# Antibody variants against a YdhG-like domain-containing protein

An asparagine near the end of a helix marks this site on a YdhG-like domain-containing protein, and both chains of the starting antibody Fv meet it. The heavy chain lies across the neighbouring helical surface, while the light chain faces a charged loop just beyond. All structures and outcomes here are predictions, and none is an experimental measurement.

Target sequence: MEALENYYLNKTEPNQSCLLALRSIILNQDKDINETQKWGMPCFCYKKKIFCYLWTNKKTNEPYILMVEGKLLDFPELEEGDRKKMKVLKVNPNQDLPIKTIETILQKALEFYRI

Starting design: VH: EVQLVESGGGLVQPGGSLRLSCAASGFSFRWYDMNWVRQAPGKGLEWVGEILIKGFGYTTHYAESVKGRFTISRDDSKNSLYLQMNSLKTEDTAVYYCARLPKPGTGSRKEREKPQPWGQGTTVTVSS VL: DIVMTQTPLSLSVTPGQPASISCKSSQSLLDSIGFTYLNWVLQKPGQSPQRLIYEASNRSSGVPDRFSGSGSGTDFTLKISRVEAEDVGVYYCMQDRGLITFGQGTKLEIK

The two are predicted to dock like this:
Amino acid sequence: MEALENYYLNKTEPNQSCLLALRSIILNQDKDINETQKWGMPCFCYKKKIFCYLWTNKKTNEPYILMVEGKLLDFPELEEGDRKKMKVLKVNPNQDLPIKTIETILQKALEFYRI
Amino acid sequence: EVQLVESGGGLVQPGGSLRLSCAASGFSFRWYDMNWVRQAPGKGLEWVGEILIKGFGYTTHYAESVKGRFTISRDDSKNSLYLQMNSLKTEDTAVYYCARLPKPGTGSRKEREKPQPWGQGTTVTVSS
Amino acid sequence: DIVMTQTPLSLSVTPGQPASISCKSSQSLLDSIGFTYLNWVLQKPGQSPQRLIYEASNRSSGVPDRFSGSGSGTDFTLKISRVEAEDVGVYYCMQDRGLITFGQGTKLEIK
């Protein structure tokens, strides 16, 4: 079953294109990052540990990156999610991606997994 | 079956213009950055340029030898890649290929290990 | 631009014998993240190019295991352990760390 491919293909524009770009950004942060799935949604692991999720807001369908160890991150771009340990990086699919900001946050988060 | 098919080549005089097309099928075209590569008669491969996916603003990059004269575009709804060539020179004579050339870190490992498609090529001859 | 230099430019091999092609880059192809941006591409006579090796040492699906890539940084090697008649063509190294550039190509022929 290609549940992960269906996740991306079933999104409408501009959300689909934004998600594909964010997927590329996440995978490019370290050669040891792998994509897998939970409940049919993209899950990214650093080696064996879940690192982040790439999901959409249920009301707006806008993409966000859910940082698993969000409590270790102190960036103004990150918001507390439903779980107090995790933090949300919202991404506006109608604007140019803030690639450098996204990469900075991802690299900082990876530091905690590389130890 | 994954395919790329180029068209639009032909004979043109120096200073002229030509537009090449590349039709993609068998894969999710909008997922991939796309490239043009050329090969002059009896010569090696030369990268011409690339166009990134929509999420990266369809950003283009070009080899210095064609910058300012060539324009790459894509239409994701038609699964098509284009190369607009202006101010053609005799040294632009070549077979032109479209290709999917993903960099490390783009896509999963399973995706990167698969054969990366090249088209059959279309011949451009720039001659008086 | 990153310059890619191949040696030899031409190679004539008896079937069943090994072949080795060298590629050197003007800059390191290993980034700080751990990716190596080196590929090997084969163009058989009358055919479009096809990728053999990606990320320096990984074979693309369907590529026979007699092909192997090795090297790091700026020095890379493609080896064919036992050359077959079907291996005839021109071999290119290609870097994709910067704007893509190719080596000059190595023409492999059968004696």
């Amino acid at each position: 079953m290609e549940a992960l491919e269906n996740y991306y293909l079933n999104k409408t524009e501009p959300n689909q294109s934004c998600l594909l770009a964010l997927r590329s950004i996440i995978l490019n942060q370290d050669k040891d990052i792998n994509e897998t799935q939970k409940w049919g949604m993209p899950c990214f692991c650093y080696k064996k540990k879940i690192f982040c999720y790439l999901w959409t807001n249920k009301k707006t369908n806008e993409p966000y990156i859910l940082m698993v160890e969000g409590k270790l991150l102190d960036f103004p771009e990150l918001e507390e999610g439903d779980r107090k340990k995790m933090k949300v990086l919202k991404v506006n699919p109608n604007q140019d991606l803030p690639i450098k900001t996204i990469e900075t946050i991802l690299q900082k988060a990876l530091e905690f997994y590389r130890i | 079956e994954v395919q790329l098919v180029e068209s639009g080549g032909g004979l043109v005089q120096p200073g002229g213009s030509l537009r090449l097309s590349c039709a993609a099928s068998g894969f999710s075209f909008r997922w991939y950055d796309m490239n043009w590569v050329r090969q002059a008669p009896g010569k090696g491969l030369e990268w011409v340029g690339e166009i990134l996916i929509k999420g990266f603003g369809y950003t283009t990059h070009y080899a210095e030898s064609v910058k300012g004269r060539f324009t790459i575009s894509r239409d994701d709804s038609k699964n098509s890649l284009y190369l607009q060539m202006n101010s053609l020179k005799t040294e632009d004579t070549a077979v032109y290929y479209c290709a999917r050339l993903p960099k490390p870190g783009t896509g999963s490992r399973k995706e990167r290990e698969k054969p990366q498609p090249w088209g059959q090529g279309t011949t451009v001859t720039v001659s008086s | 631009d990153i310059v890619m230099t191949q040696t030899p430019l031409s190679l004539s091999v008896t079937p069943g014998q090994p072949a080795s092609i060298s590629c050197k880059s003007s800059q390191s192809l290993l980034d700080s993240i751990g990716f190596t941006y080196l590929n090997w591409v084969l163009q058989k006579p009358g055919q479009s190019p096809q990728r053999l090796i990606y990320e320096a040492s990984n074979r693309s699906s369907g590529v026979p295991d007699r092909f192997s890539g090795s090297g790091s940084g700026t020095d890379f090697t493609l080896k064919i352990s036992r050359v077959e008649a079907e291996d005839v063509g021109v071999y290119y190294c290609m870097q994709d760390r910067g704007l893509i550039t190719f080596g000059q190509g190595t023409k492999l022929e059968i004696k």

Numbering is sequential along each chain and follows no antibody scheme, and the asparagine is target Asn28. Each mutant is built on and compared with the reference, the best design up to that point.

## 1. Heavy Gly107Trp

Heavy Gly107, in CDR-H3, only grazes target Arg23 and Leu27. With tryptophan in its place, predicted binding suffers badly, and the starting design stays the reference. The mutant has no reliable modelled pose, so its contacts are unknown. The rigid indole may be too large for the space.

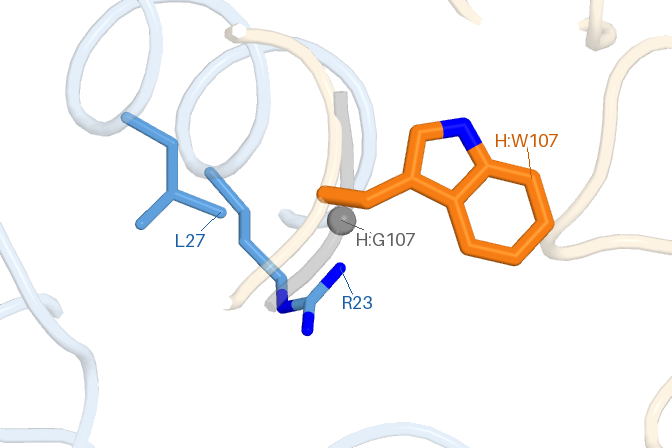
Heavy Gly107Trp, with the old residue in gray, the new one in orange, and target Arg23 and Leu27 in blue. Dashes in these pictures mark polar contacts in a single prediction; the text follows the consensus of the predictions, so the two can differ.

## 2. Heavy Gly105Leu/light Ile33Gln

Heavy Gly105, in CDR-H3, makes a backbone-to-backbone hydrogen bond with target Asn28, and light Ile33, in CDR-L1, rests against target Asp30. Against the reference, the pair is predicted to lose heavily on binding and is dropped. The antibody cannot be placed with confidence. Leucine might crowd the close backbone approach, but either replacement could be responsible.

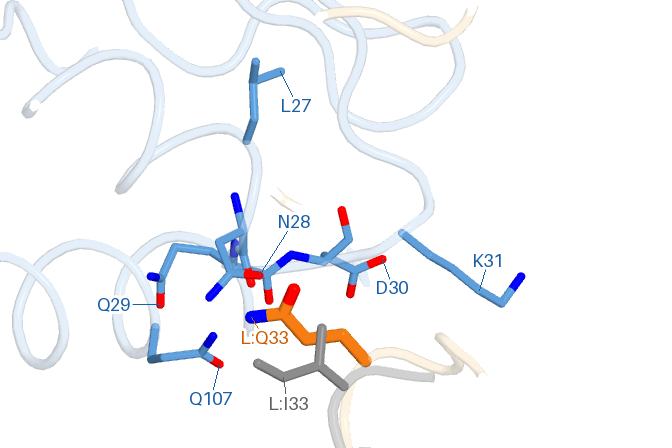
Light Ile33Gln, laid onto the reference pose, with target Leu27 through Lys31 and Gln107.

## 3. Heavy Arg109Phe

Heavy Arg109, in CDR-H3, hydrogen-bonds to the backbone of target Lys31 and forms a salt bridge with target Asp32. Following the replacement, computed affinity decreases, so arginine stays. Phenylalanine merely brushes target Asn34. Its side chain has neither a charge nor a hydrogen-bond donor, which probably explains its poor match to this polar loop.

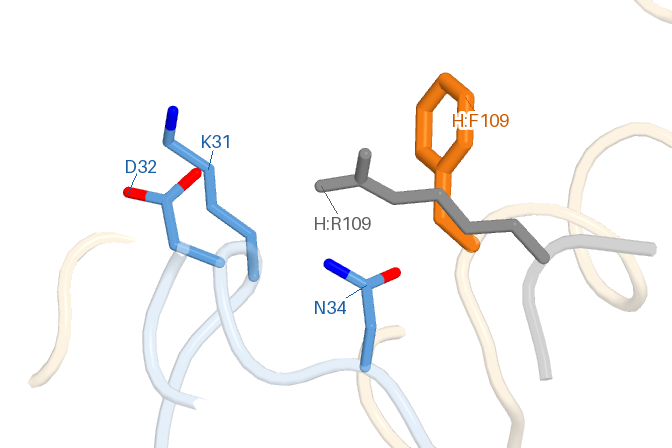
Heavy Arg109Phe beside target Lys31, Asp32 and Asn34.

## 4. Heavy Phe56Met/light Gly34Asp

Heavy Phe56, in CDR-H2, covers a largely nonpolar patch of target Ala21, Ser24, Ile25 and Ile99. Light Gly34, in CDR-L1, just reaches target Lys31. With these replacements, predicted affinity falls sharply, and neither is kept. No dependable pose emerges. Methionine may cover the patch less well than a flat ring, and aspartate may be repelled by target Asp30 and Asp32, but the effects cannot be separated.

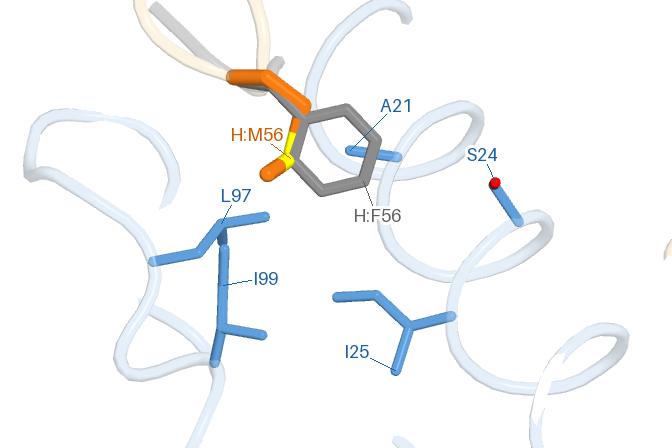
Heavy Phe56Met, laid onto the reference pose, with target Ala21, Ser24, Ile25, Leu97 and Ile99.

## 5. Heavy Gly105His

Heavy Gly105, the backbone partner of target Asn28, now changes alone. With histidine, modelled binding suffers, and glycine is retained. Histidine leans on target Asn28 and makes a backbone hydrogen bond to target Ser24, but the original bond is gone. A side chain here seems to shift the loop out of a more favorable pairing.

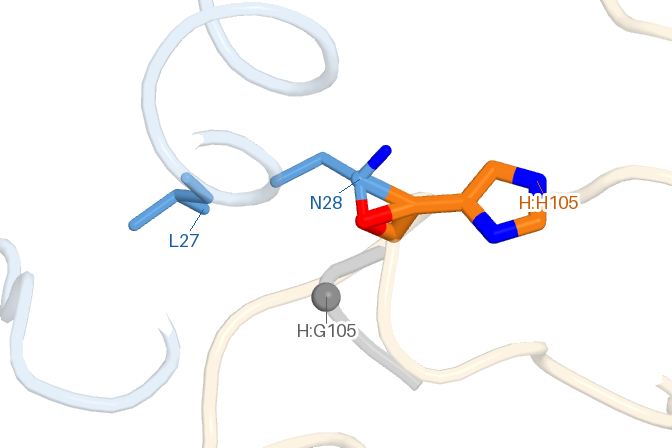
Heavy Gly105His beside target Leu27 and Asn28.

## 6. Heavy Trp31Tyr/heavy Gly55Leu

Heavy Trp31, in CDR-H1, lies against target Glu5, Tyr8, Leu9, Leu20 and Arg23. Heavy Gly55, in CDR-H2, skims target Ser17, Ala21 and Leu97. This mutant is expected to lose to the reference by a wide margin on binding and is set aside. Its pose is too uncertain to read contacts from. Leucine may not fit where glycine sits, although tyrosine could also contribute.

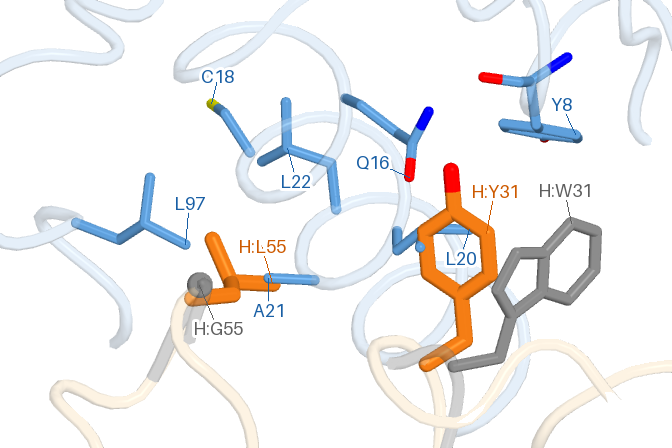
Heavy Trp31Tyr/heavy Gly55Leu, laid onto the reference pose, with target Tyr8, Gln16, Cys18, Leu20, Ala21, Leu22 and Leu97.

## 7. Heavy Ser28Tyr/heavy Gly55Ser

Heavy Ser28, in CDR-H1, has only glancing contact with target Glu5 and Leu9, as heavy Gly55 does with target Ser17, Ala21 and Leu97. Predicted affinity decreases greatly following the two replacements, and the reference holds. There is no trustworthy pose to explain why. Tyrosine may be too bulky, or CDR-H2 may need a backbone shape that glycine adopts most easily.

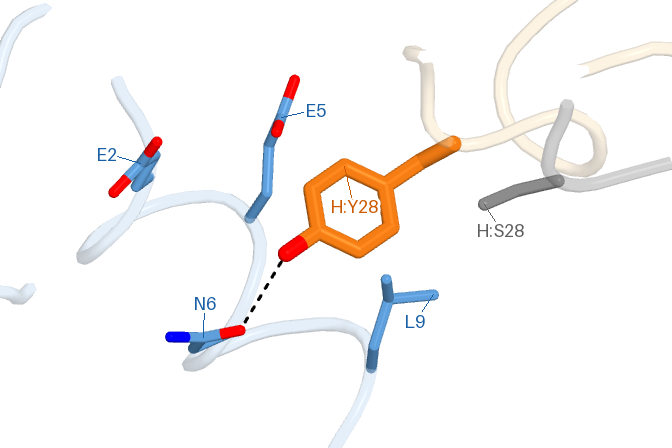
Heavy Ser28Tyr beside target Glu2, Glu5, Asn6 and Leu9.

## 8. Heavy Trp31Met

Methionine replaces heavy Trp31, whose broad side chain spans target Glu5, Tyr8, Leu9, Leu20 and Arg23. With this replacement, predicted affinity rises greatly, and the mutant becomes the reference. Methionine keeps the contacts with target Glu5, Leu9 and Leu20, while heavy Lys110 gains one with target Met1. A slim, flexible, nonpolar side chain plausibly fits against the leucines better and lets the antibody settle, even though it gives up target Tyr8 and Arg23.

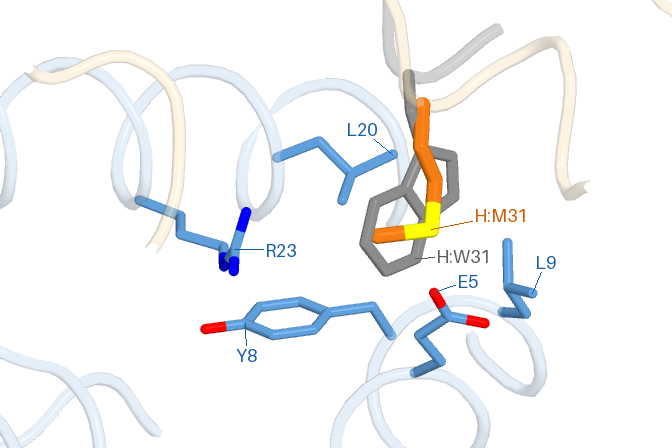
Heavy Trp31Met among target Glu5, Tyr8, Leu9, Leu20 and Arg23.

## 9. Light Ile33Arg/light Tyr37Asn

In CDR-L1, light Ile33 sits against target Gln29 and Asp30, and light Tyr37 scarcely reaches target Asn28. Predicted binding improves, and both replacements enter the reference. Arginine lies along target Asn28 and Gln29, hydrogen-bonds to the former, and pairs backbone to backbone with target Lys31. Light Asn37 has no lasting target contact, and light Phe35 loses touch with target Asn28. The new polar bonds are a plausible source of the gain, but neither replacement is tested alone.

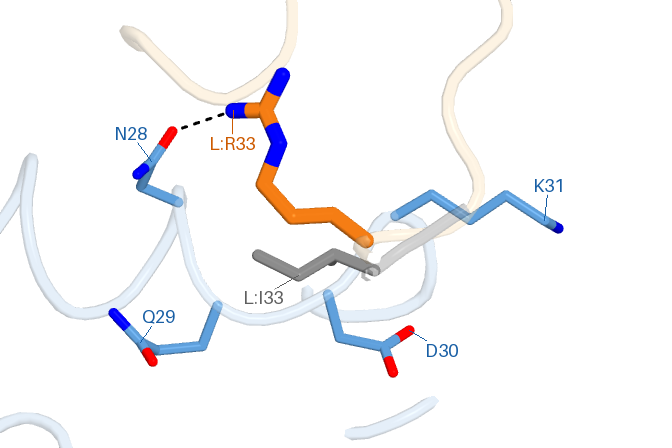
Light Ile33Arg beside target Asn28, Gln29, Asp30 and Lys31.

## 10. Heavy Gly55Thr

Threonine replaces heavy Gly55 at the fringe of target Ser17, Ala21 and Leu97. Against the reference, it is predicted to lose on binding and is not kept. Threonine presses on target Ser17, Leu20 and Ala21, and hydrogen bonds appear from heavy Tyr32 to target Glu5 and from heavy Gly105 to target Asn28. However, heavy Ser28, Arg30 and Ile53 lose their respective contacts with target Leu9, Gln16 and Leu20. The added bulk probably displaces neighbouring residues, which would also fit the losses in the mutants carrying leucine or serine here.

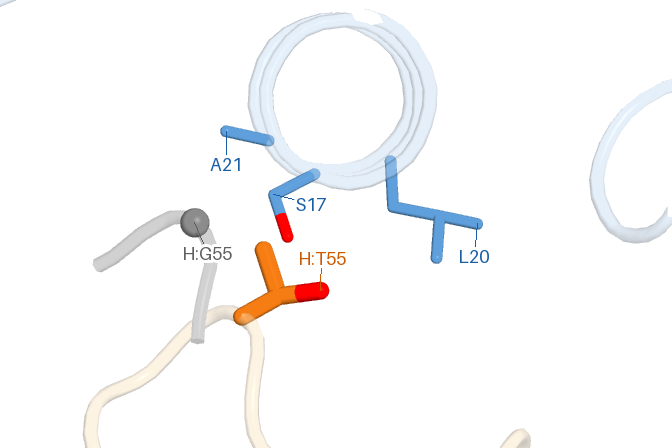
Heavy Gly55Thr beside target Ser17, Leu20 and Ala21.

## 11. Heavy Ser28Asn/light Phe35Glu

In the reference, heavy Ser28 hydrogen-bonds to target Glu5 and touches target Leu9, while light Phe35 lies over target Asp30 and Lys31. Following the replacements, modelled affinity decreases, and both are dropped. Asparagine preserves the serine's contacts. Glutamate keeps only target Lys31, and light Arg33 picks up contact with target Asp30. Trading a ring for a negative charge beside acidic residues looks the likelier cause, though the pairing leaves this open.

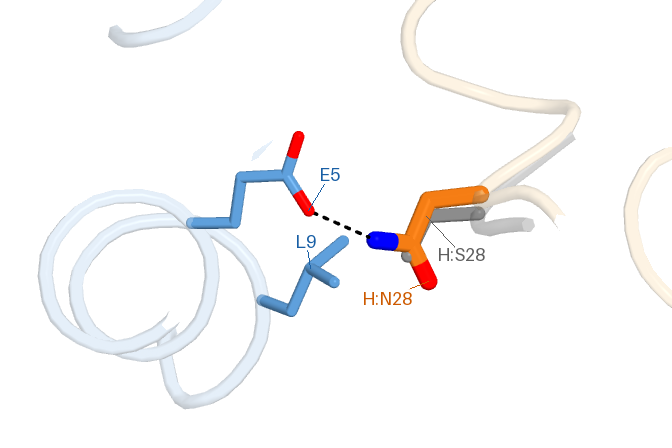
Heavy Ser28Asn beside target Glu5 and Leu9.

## 12. Heavy Phe56Ile/light Gly34Thr

Heavy Phe56 spans target Ala21, Ser24, Ile25 and Ile99, and light Gly34 grazes target Lys31. With this pair, computed affinity falls steeply, leaving the reference unchanged. Isoleucine reaches only target Ala21 and Ile99, threonine rests on target Lys31, and heavy Lys54 parts from target Glu13. Incomplete coverage of the nonpolar patch could explain both this mutant and the one with heavy Met56, although each also changes light position 34.

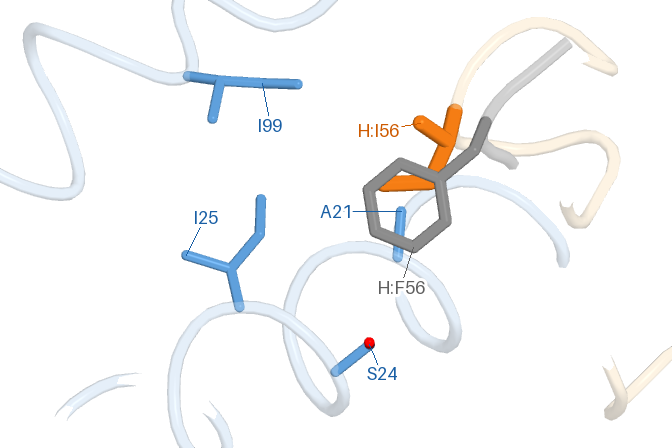
Heavy Phe56Ile beside target Ala21, Ser24, Ile25 and Ile99.

## 13. Heavy Glu111Tyr

Heavy Glu111, in CDR-H3, forms a salt bridge with target Arg23. With tyrosine, predicted binding suffers, so glutamate stays. Tyrosine finds no stable partner on the target, and the hydrogen bond to target Glu5 passes from heavy Ser28 to heavy Tyr32. Loss of the charge pair is the simplest interpretation.

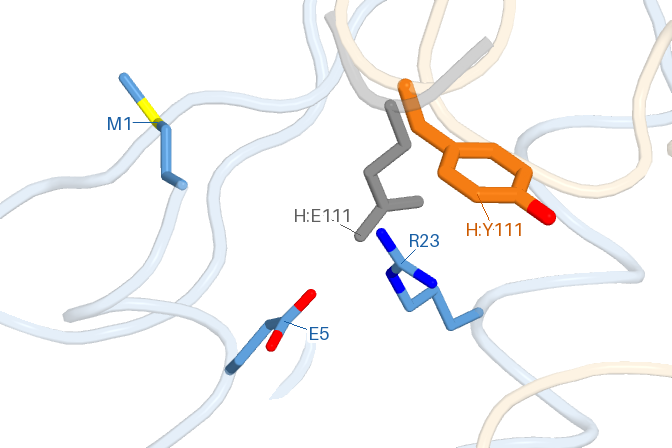
Heavy Glu111Tyr with target Met1, Glu5 and Arg23.

## 14. Heavy Gly107Ile/light Gly34Arg

Heavy Gly107 lightly touches target Arg23 and Leu27, and light Gly34 does the same with target Lys31. Against the reference, this mutant is predicted to win on binding, and both replacements are kept. Light Arg34 forms salt bridges with target Asp30 and Asp32 and lies against target Lys31 despite their like charges. Light Arg33 trades its packing against target Asn28 for hydrogen bonds to that residue's backbone and to target Gln29, plus a salt bridge with target Glu103. Heavy Ile107 remains as peripheral as the glycine. The light chain's charge pairs probably account for the gain, but a contribution from isoleucine cannot be excluded.

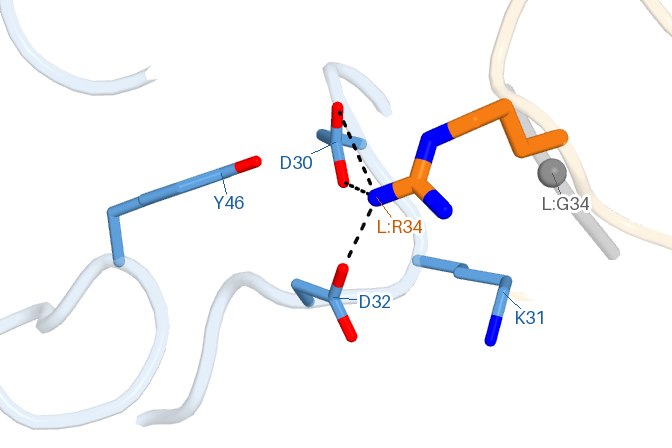
Light Gly34Arg beside target Asp30, Lys31, Asp32 and Tyr46.

## The final design and what the target favors

The best design is mutant 14, which carries heavy Trp31Met/Gly107Ile and light Ile33Arg/Gly34Arg/Tyr37Asn. It is predicted to bind far better than the starting design, and its interface is modelled with confidence.

Final design: VH: EVQLVESGGGLVQPGGSLRLSCAASGFSFRMYDMNWVRQAPGKGLEWVGEILIKGFGYTTHYAESVKGRFTISRDDSKNSLYLQMNSLKTEDTAVYYCARLPKPGTISRKEREKPQPWGQGTTVTVSS VL: DIVMTQTPLSLSVTPGQPASISCKSSQSLLDSRRFTNLNWVLQKPGQSPQRLIYEASNRSSGVPDRFSGSGSGTDFTLKISRVEAEDVGVYYCMQDRGLITFGQGTKLEIK

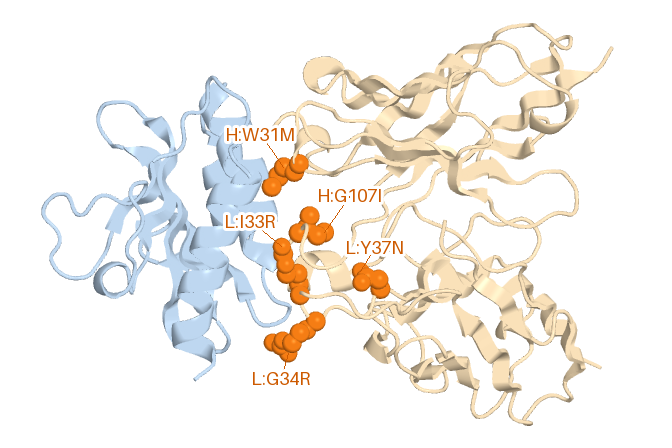
The whole final complex, with the target in pale blue, the antibody in pale orange, and side chains that differ from the start as orange spheres.

On the target's helices, the predictions favor nonpolar side chains of matching shape. Methionine at heavy 31, against target Leu9 and Leu20, is the only gain traced to a single replacement. Phenylalanine appears preferred at heavy 56, over target Ala21, Ile25 and Ile99, though that evidence comes from paired replacements. Glycine is favored at heavy 55, next to the helix, and at heavy 105, where the backbone pairs with target Asn28.

Around the target's charged loop, the predictions favor long, positive, hydrogen-bonding side chains, namely arginine at heavy 109 and probably at light 33 and 34, with light Phe35 alongside. Glutamate is preferred to tyrosine at heavy 111, although its salt bridge with target Arg23 is not among the final design's modelled contacts. The predictions disfavor tryptophan at heavy 107, where isoleucine is tolerated, and added bulk at heavy 55 or 105. Less certainly, they also disfavor acidic residues at light 34 and 35, close to target Asp30 and Asp32.